# Shaping a Helical Minibinder to a GGDEF Domain

One aspartate on a helix of the target attracts three side chains of the binder at once, and much of this interface is arranged around it. The target is a GGDEF domain-containing protein from Burkholderiales; GGDEF domains are best known for making the bacterial signal cyclic di-GMP. The binder is a helical minibinder of 77 residues. Structures and binding verdicts alike come from computation, not from experiment, so whether any of these designs really binds is unknown.

Target sequence: MALCERNNDELCALFIDLDGFKAVNDTLGHAAGDQLLREVSQRIAKACRTSDICSRLGGDEFAVALIHSSLEQSRVFATRLVELISQPYFLDGHRAEVSASIGVSHFPGTATDVDTLLRKADQAMYGAKAAGKRRVRTAI

Starting binder sequence: MSFKEKIEQAYKEMEKYLKKFKKNPKSYINALYALYYLAAYIEYLEQEGEDSEELKELKKEQKEVYKIYKKLRKEEQ

Co-folded model of the target and the binder:
């Protein structure tokens, strides 16, 4: 697992929460919501390197681990993910849009071990939601 | 590290954090880390094309841990 490879160089964790996913389920139904989640997963996976793993944690939440990535590189990548996720979806002929709130944490910069890295990314993601959503926040 | 070695490592991490979570299931940190490594292991199995009863049970457990994690995260603020 990438986040537990202490002997590697830099690591970043990204925690991603979709903004507006509930509205898609409420207006277009759960089948459309499930299709949206599959398409979001595909967009994230296409943006990742073959060595990276995008995991769906549950509901509308995802995580990405970036190995050998600086904090700045990971912030640029996370900003790109917000843009990619924000592109329109066509779910059985209906147009839908969501955005993303992303928290980024960096080892060894903002976190000194595995127990801190994921927690800080999760907290930063919530900070992005609280700050107005559709944005990236870096853990401190 | 080979893909096979990555799967073996992901399994070990998942088992470690699931054990910690089951010992203290009201810990936000334990739930968070159990969820993350469980999800990662499931992803590796799916990339390998796995479609087993074990994978189905892991996905069921992921849903339960996710519900607990979300509740604890709300309380944690």
């Amino acid at each position: 697992m990438a986040l537990c490879e202490r002997n590697n160089d830099e690591l970043c964790a990204l925690f991603i929460d979709l903004d507006g996913f509930k509205a898609v389920n409420d207006t277009l139904g759960h089948a459309a919501g499930d299709q949206l989640l599959r398409e979001v997963s595909q967009r994230i996976a296409k943006a990742c390197r073959t060595s990276d793993i995008c995991s769906r944690l549950g509901g509308d939440e995802f995580a990405v681990a970036l190995i050998h990535s600086s904090l700045e590189q990971s912030r640029v990548f996370a900003t790109r993910l917000v843009e990619l996720i924000s592109q329109p979806y066509f779910l059985d002929g209906h147009r839908a849009e969501v955005s993303a709130s992303i928290g980024v944490s960096h080892f060894p910069g903002t976190a000194t071990d595995v127990d801190t890295l994921l927690r800080k990314a999760d907290q930063a993601m919530y900070g992005a939601k609280a700050a107005g959503k559709r944005r990236v926040r870096t853990a401190i | 590290m080979s893909f096979k070695e990555k799967i073996e490592q992901a399994y070990k991490e998942m088992e470690k954090y699931l054990k910690k979570f089951k010992k203290n299931p009201k810990s936000y940190i334990n739930a968070l880390y159990a969820l993350y490594y469980l999800a990662a292991y499931i992803e590796y199995l799916e990339q390998e094309g796995e479609d087993s009863e074990e994978l189905k049970e892991l996905k069921k457990e992921q849903k339960e841990v996710y519900k607990i994690y979300k509740k604890l995260r709300k309380e944690e603020q």

The aspartate is target D122. In the starting model, binder Y28 and Y69 hydrogen-bonded to it, and binder R73 formed salt bridges with both D122 and target E61. Elsewhere the site was greasier. Binder L32 and Y36 covered target F15 and L118, binder L35 and A39 met target L57, and binder Y66 lay over the target's L57, G58, G59 and E61. Each round below introduced mutations into the binder and compared the result with the incumbent, the best design so far.

## The M1 edge and the V114–L118 stretch

Round 1 tried E13R and Y37K. What this pair did to predicted binding was weaken it, by a wide margin, and the incumbent stayed. Binder E13, on helix 1, had no lasting contact with the target, while Y37, on helix 2, packed against target M1. With both mutations, the model no longer placed the binder reliably. One plausible reason is that lysine gave up an aromatic surface for a charge beside a nonpolar methionine, but the pair was not separated.

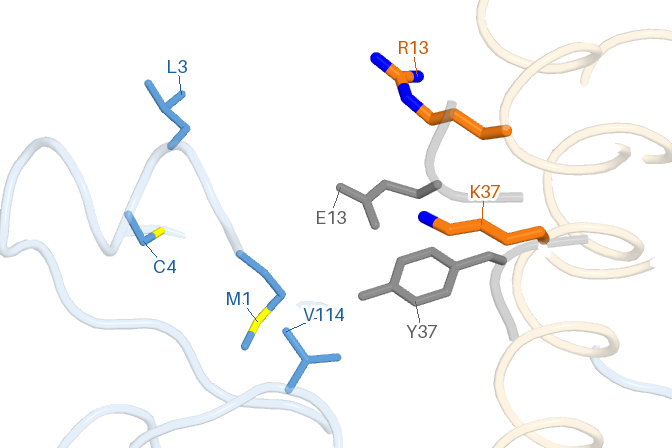
Y37K and E13R on the binder (old side chains gray, new ones orange), with target residues M1, L3, C4 and V114 in blue. Only one of the repeated predictions is pictured each time, with dashes for its possible hydrogen bonds; the discussion ignores those that don't recur across predictions.

Round 2 tried Q9F and Y33L. A binder edited this way was predicted to bind the target less strongly, and the incumbent was kept. F9, on helix 1, only grazed target A2 and L3. On helix 2, Y33 had hydrogen-bonded to the backbone of target V114, D115, T116 and L118 while packing on V114, D115 and L118; L33 kept only the L118 packing. The shrunken contact surface may explain the loss, despite a new salt bridge from binder E76 to target R119.

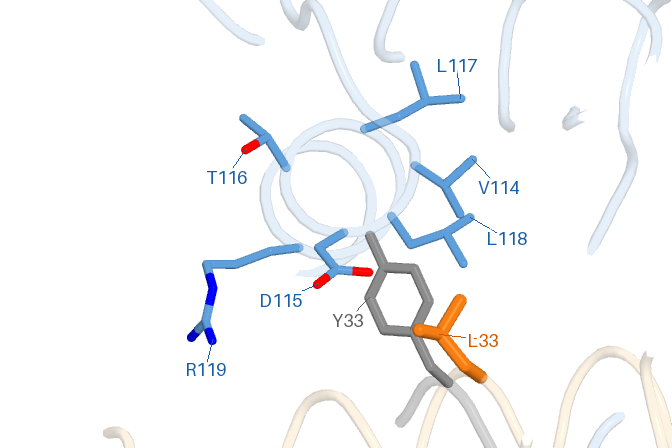
Y33L on the binder, beside target residues V114, D115, T116, L117, L118 and R119.

## D122, R56 and the F15 patch

Round 3 tried Y28Q and Q62V. Predicted annotation for the pair: strongly affinity-reducing, so the incumbent stood. Binder Y28 had hydrogen-bonded to target D122, and binder Q62, on helix 3, to the backbone of target R56. Neither contact could be traced afterward, because the modelled complex was no longer dependable. Valine cannot make a side-chain hydrogen bond, and glutamine lacks tyrosine's ring, so both changes plausibly hurt.

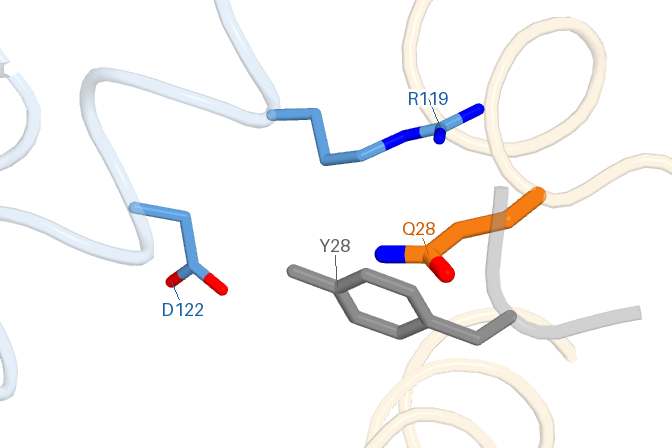
Y28Q on the binder, with target residues R119 and D122.

Round 4 tried L32K and A39N. Once both were introduced, the predicted interaction between binder and target weakened severely, and the incumbent remained. L32 had packed on target F15, L118 and R119, and A39 on target L57, both from helix 2. The model offered no trustworthy replacement for either contact. A likely problem is polarity: lysine brought a positive charge to a patch containing nonpolar side chains and the like-charged R119, while asparagine put an amide beside a leucine.

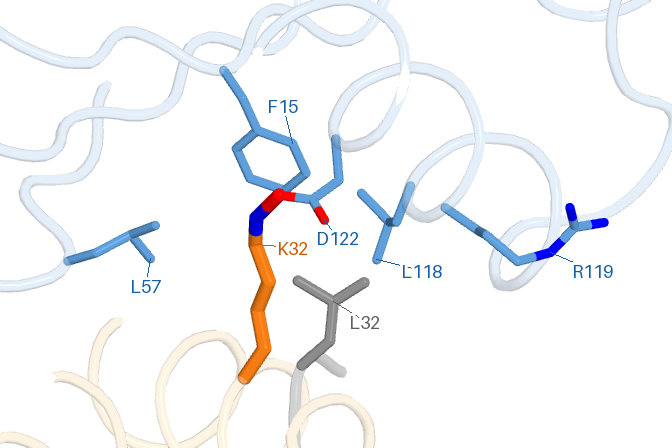
L32K on the binder, with target residues F15, L57, L118, R119 and D122.

## From the G58–G59 turn to D122

Round 5 tried I29L and Y66F. Together they left a stronger binder by prediction, a plain improvement, and both were carried forward into a new incumbent. On helix 2, L29 packed on target R119 just as I29 had. On helix 3, F66 still covered target L57, G58, G59 and E61, but without the hydrogen bond Y66 had made to the G58 backbone. The listed contacts therefore don't account for the gain. Perhaps a ring without a hydroxyl is easier to bury here, though I29L may have contributed.

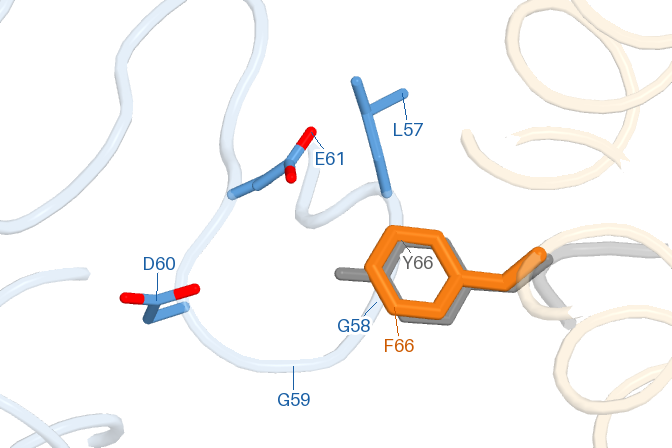
Y66F on the binder, over target residues L57, G58, G59, D60 and E61.

Round 6 tried Y28I and R73A. Logged against the incumbent, the pair was predicted to be much worse, and it was dropped. Binder Y28 had hydrogen-bonded to target D122, while binder R73, on helix 3, had formed salt bridges with target E61 and D122. Isoleucine and alanine can do neither, and the binding pose became unreliable. Losing polar partners for an acidic patch is a reasonable explanation, without showing which loss mattered more.

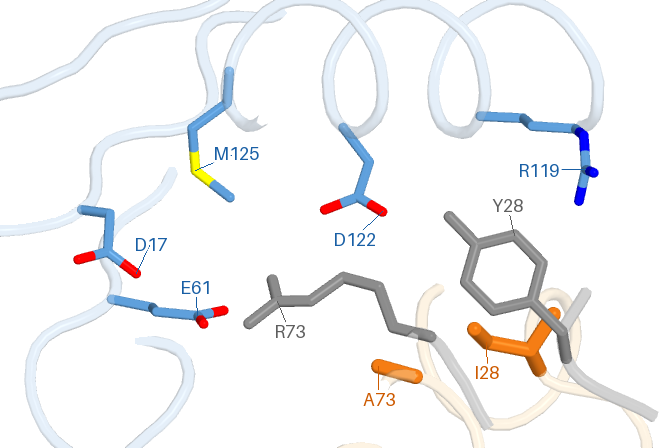
R73A and Y28I on the binder, with target residues D17, E61, R119, D122 and M125.

Round 7 tried Y28N and Y33L. What they did to predicted binding was weaken it badly, and the incumbent held. N28 made no lasting contact with the target, so the hydrogen bond to D122 was gone. L33 still packed on target D115 and L118, but lost Y33's hydrogen bond to the D115 backbone. Binder Y69 also stopped packing on D122. Asparagine is polar but much smaller than tyrosine, which may be why it failed to replace the contact.

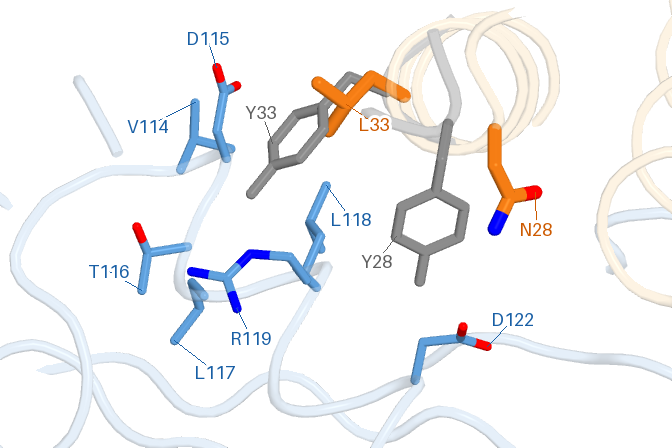
Y33L and Y28N on the binder, with target residues V114, D115, T116, L117, L118, R119 and D122.

Round 8 tried Y17L and F66K. With both in place, the binder was expected to hold the target far less strongly, and the incumbent stayed. Y17, on helix 1, had only brushed target D115, whereas F66 had packed across target L57, G58, G59 and E61. The altered binder had no dependable modelled placement. Lysine could in principle attract E61, but a charged, flexible chain is a poor substitute for an aromatic ring over L57 and the glycines, a likely source of trouble.

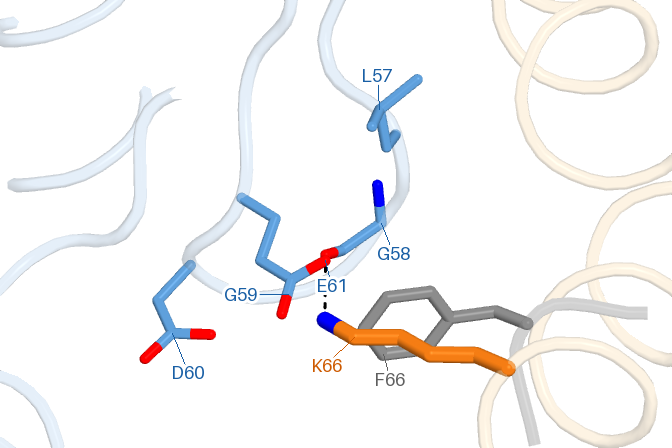
F66K on the binder, with target residues L57, G58, G59, D60 and E61.

## The I53–L57 strand

Round 9 tried A40Y and K70N. Predicted annotation for the pair: affinity-reducing, and the incumbent was retained. On helix 2, A40 had barely met target S55, while Y40 packed on target I53. On helix 3, K70 had a salt bridge with target E61; N70, which is uncharged, merely touched that residue. The lost charge pairing may have outweighed the new packing, though the round cannot show whether Y40 itself helped or hurt.

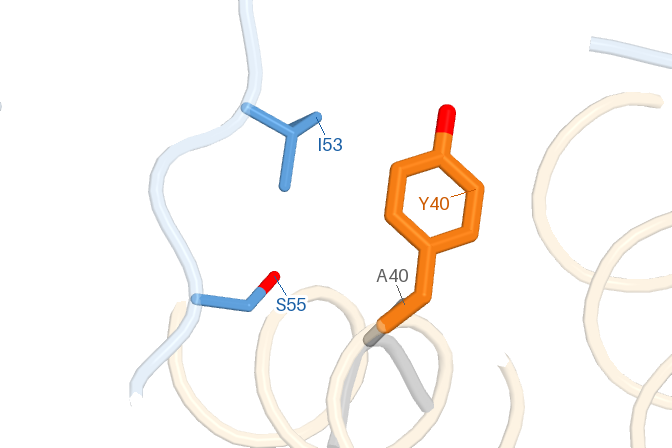
A40Y on the binder, near target residues I53 and S55.

Round 10 tried N30Y and A39S. Once they were introduced, the predicted interaction weakened, and the incumbent was kept. Residue 30, on helix 2, had no lasting target contact before or after. S39 still packed on target L57, as A39 had, and binder M1 even gained packing on target L3. The contacts explain little; serine's polarity beside a leucine is one possible cost.

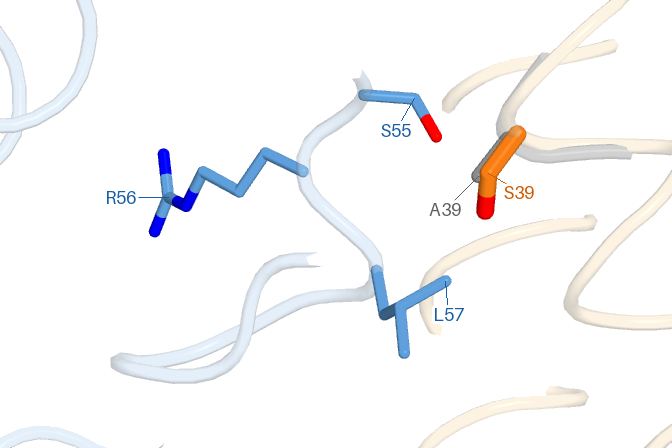
A39S on the binder, with target residues S55, R56 and L57.

## The C54–S55 edge and Y126

Round 11 tried E43R and Q77R. The two mutations left a weaker binder by prediction, and the incumbent stood. R43, on helix 2, exchanged packing on target S55 for a hydrogen bond to the C54 backbone. R77, in the loop at the binder's end, kept Q77's packing on target Y126 and added a salt bridge with D122. Yet binder Y69 lost its packing on D122, and binder Y36 its packing on target F15. The new polar contacts may simply not have repaid those losses.

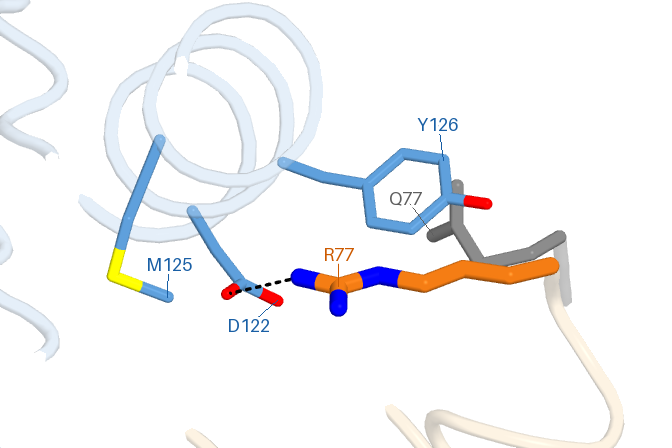
Q77R on the binder, with target residues D122, M125 and Y126.

Round 12 tried E13M and L32F. Log entry against the incumbent: much worse, as predicted, so nothing changed. E13 had no steady contact to lose, but L32 had packed on target F15, L118 and R119. No reliable pose remained to show what F32 did. Phenylalanine is nonpolar like leucine but bulkier, so size may have been the difficulty, with E13M an unresolved second factor.

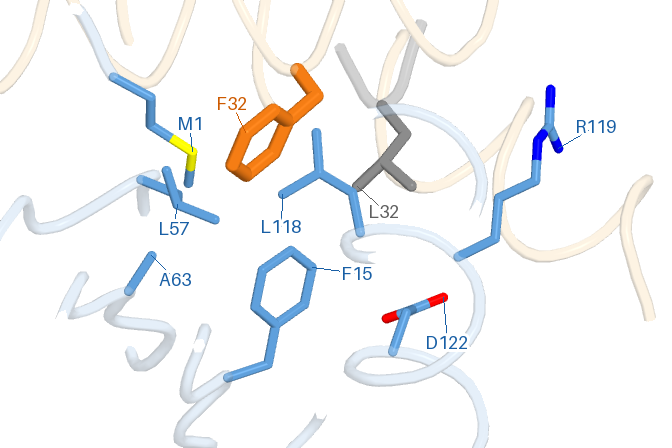
L32F on the binder, with target residues M1, F15, L57, A63, L118, R119 and D122.

Round 13 tried A40V and Q77N. What they did to predicted binding was strengthen it, by a large margin, and both were carried forward into a new incumbent. V40 packed on target I53, where A40 had only grazed S55. N77 packed on target Y126 just as Q77 had. The extra nonpolar surface of valine against isoleucine is a sensible partial explanation, but the pair was never split, and one added contact hardly accounts for so large a change.

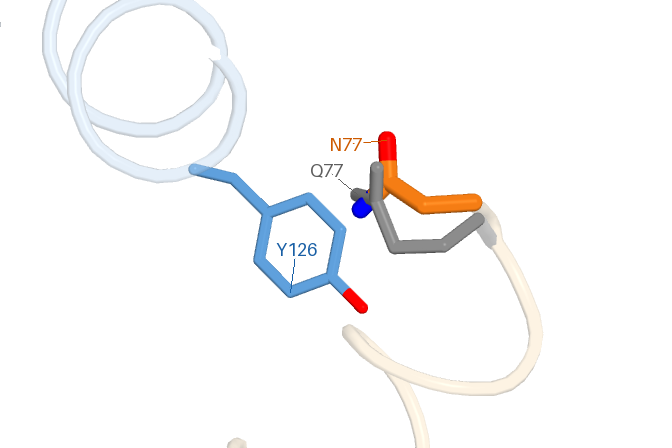
Q77N on the binder, beside target residue Y126.

## The D115–L118 face

Round 14 tried Y33V and E43M. A binder carrying both was expected to bind the target about as strongly as before, so the incumbent stayed. V33 lost Y33's hydrogen bond to the D115 backbone but still packed on target D115 and L118. M43 touched target I53, C54 and S55 only lightly. Retained nonpolar packing at position 33 may have offset the missing hydrogen bond.

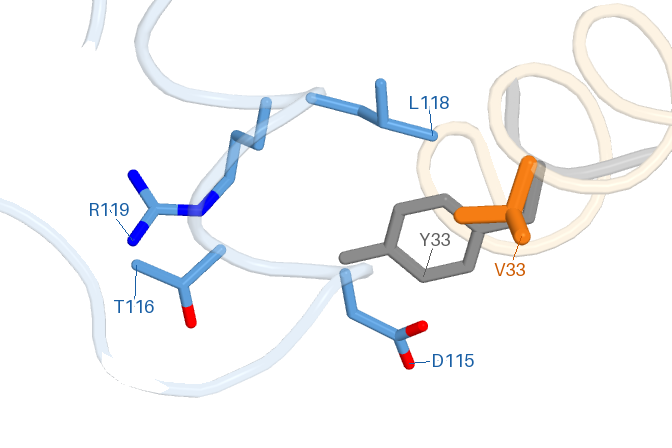
Y33V on the binder, with target residues D115, T116, L118 and R119.

Round 15 tried Y33A and A34G. Predicted annotation for the pair: strongly affinity-reducing, leaving the incumbent in place. A33 scarcely reached target D115 and L118, and binder Y17 lost its hydrogen bond and packing at D115. Residue 34 had no steady contact in either form. Alanine's small side chain probably left too little surface here, although glycine could also have loosened the helix.

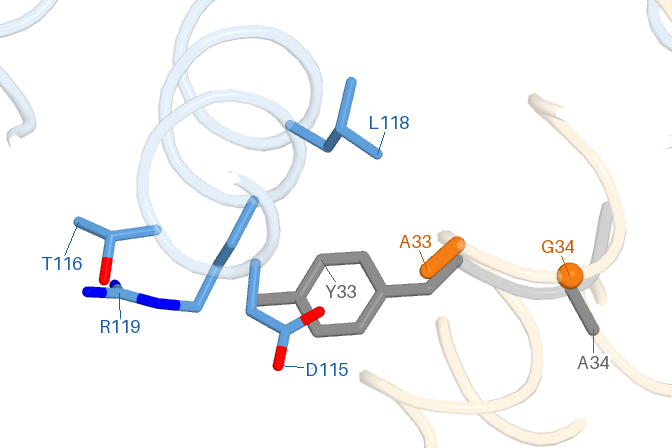
Y33A and A34G on the binder, with target residues D115, T116, L118 and R119.

Round 16 tried Y33M and E43M. Once they were introduced, the predicted interaction persisted essentially unaltered, and the incumbent was kept. M33 packed on target V114, D115 and L118 without Y33's backbone hydrogen bond. Other contacts shifted: binder L29 moved its packing from target R119 to D115, while binder Y28 gained packing on R119. Methionine's long nonpolar chain may have compensated for the lost polar contact.

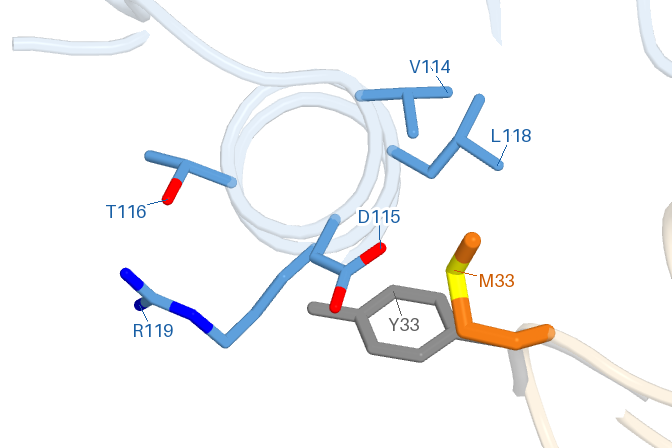
Y33M on the binder, with target residues V114, D115, T116, L118 and R119.

The overall best was the incumbent from round 13, carrying I29L, A40V, Y66F and Q77N. It was predicted to bind far better than the starting design.

Final binder sequence: MSFKEKIEQAYKEMEKYLKKFKKNPKSYLNALYALYYLAVYIEYLEQEGEDSEELKELKKEQKEVFKIYKKLRKEEN

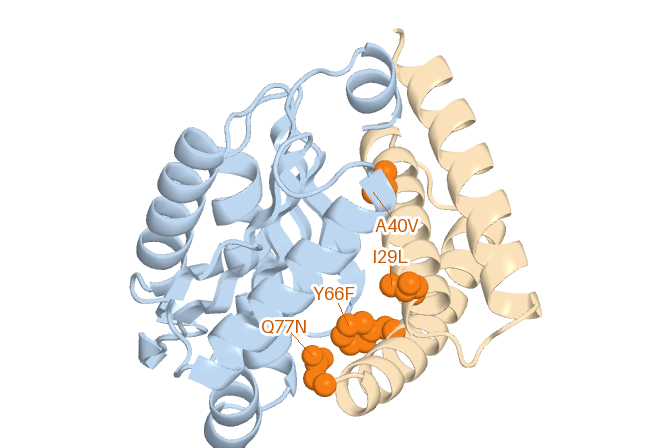
The whole final complex, target pale blue and binder pale orange, with the side chains that differ from the start as orange spheres.

## What this target wants from a binder

The predictions favor a binder that matches two kinds of surface. Around target D122 and E61, they favor tyrosine at binder position 28 and arginine at 73. Every replacement tried at 28 (Q, I and N) was much worse, though always alongside another mutation. Y69 also met D122, but was never mutated.

Around target F15, L118 and L57, they favor nonpolar side chains of the right size. Leucine at 32 outperformed both lysine and phenylalanine, and alanine at 39 outperformed asparagine and serine, again only in paired tests. An aromatic ring at 66 suits the L57–G59 surface; phenylalanine was in a winning pair, lysine in a losing one. Valine at 40, facing target I53, was also in a winning pair.

Position 33 is more tolerant. Valine and methionine held level there, while the pairs containing alanine or leucine lost. It seems to need enough side chain to cover D115 and L118 more than it needs a particular hydrogen bond.

What to avoid, then, is charge on the greasy patches, shrinking the side chains that cover them, and trading established contacts for a new salt bridge at the edge. Since every round changed two residues, the best next step would be to test these mutations singly.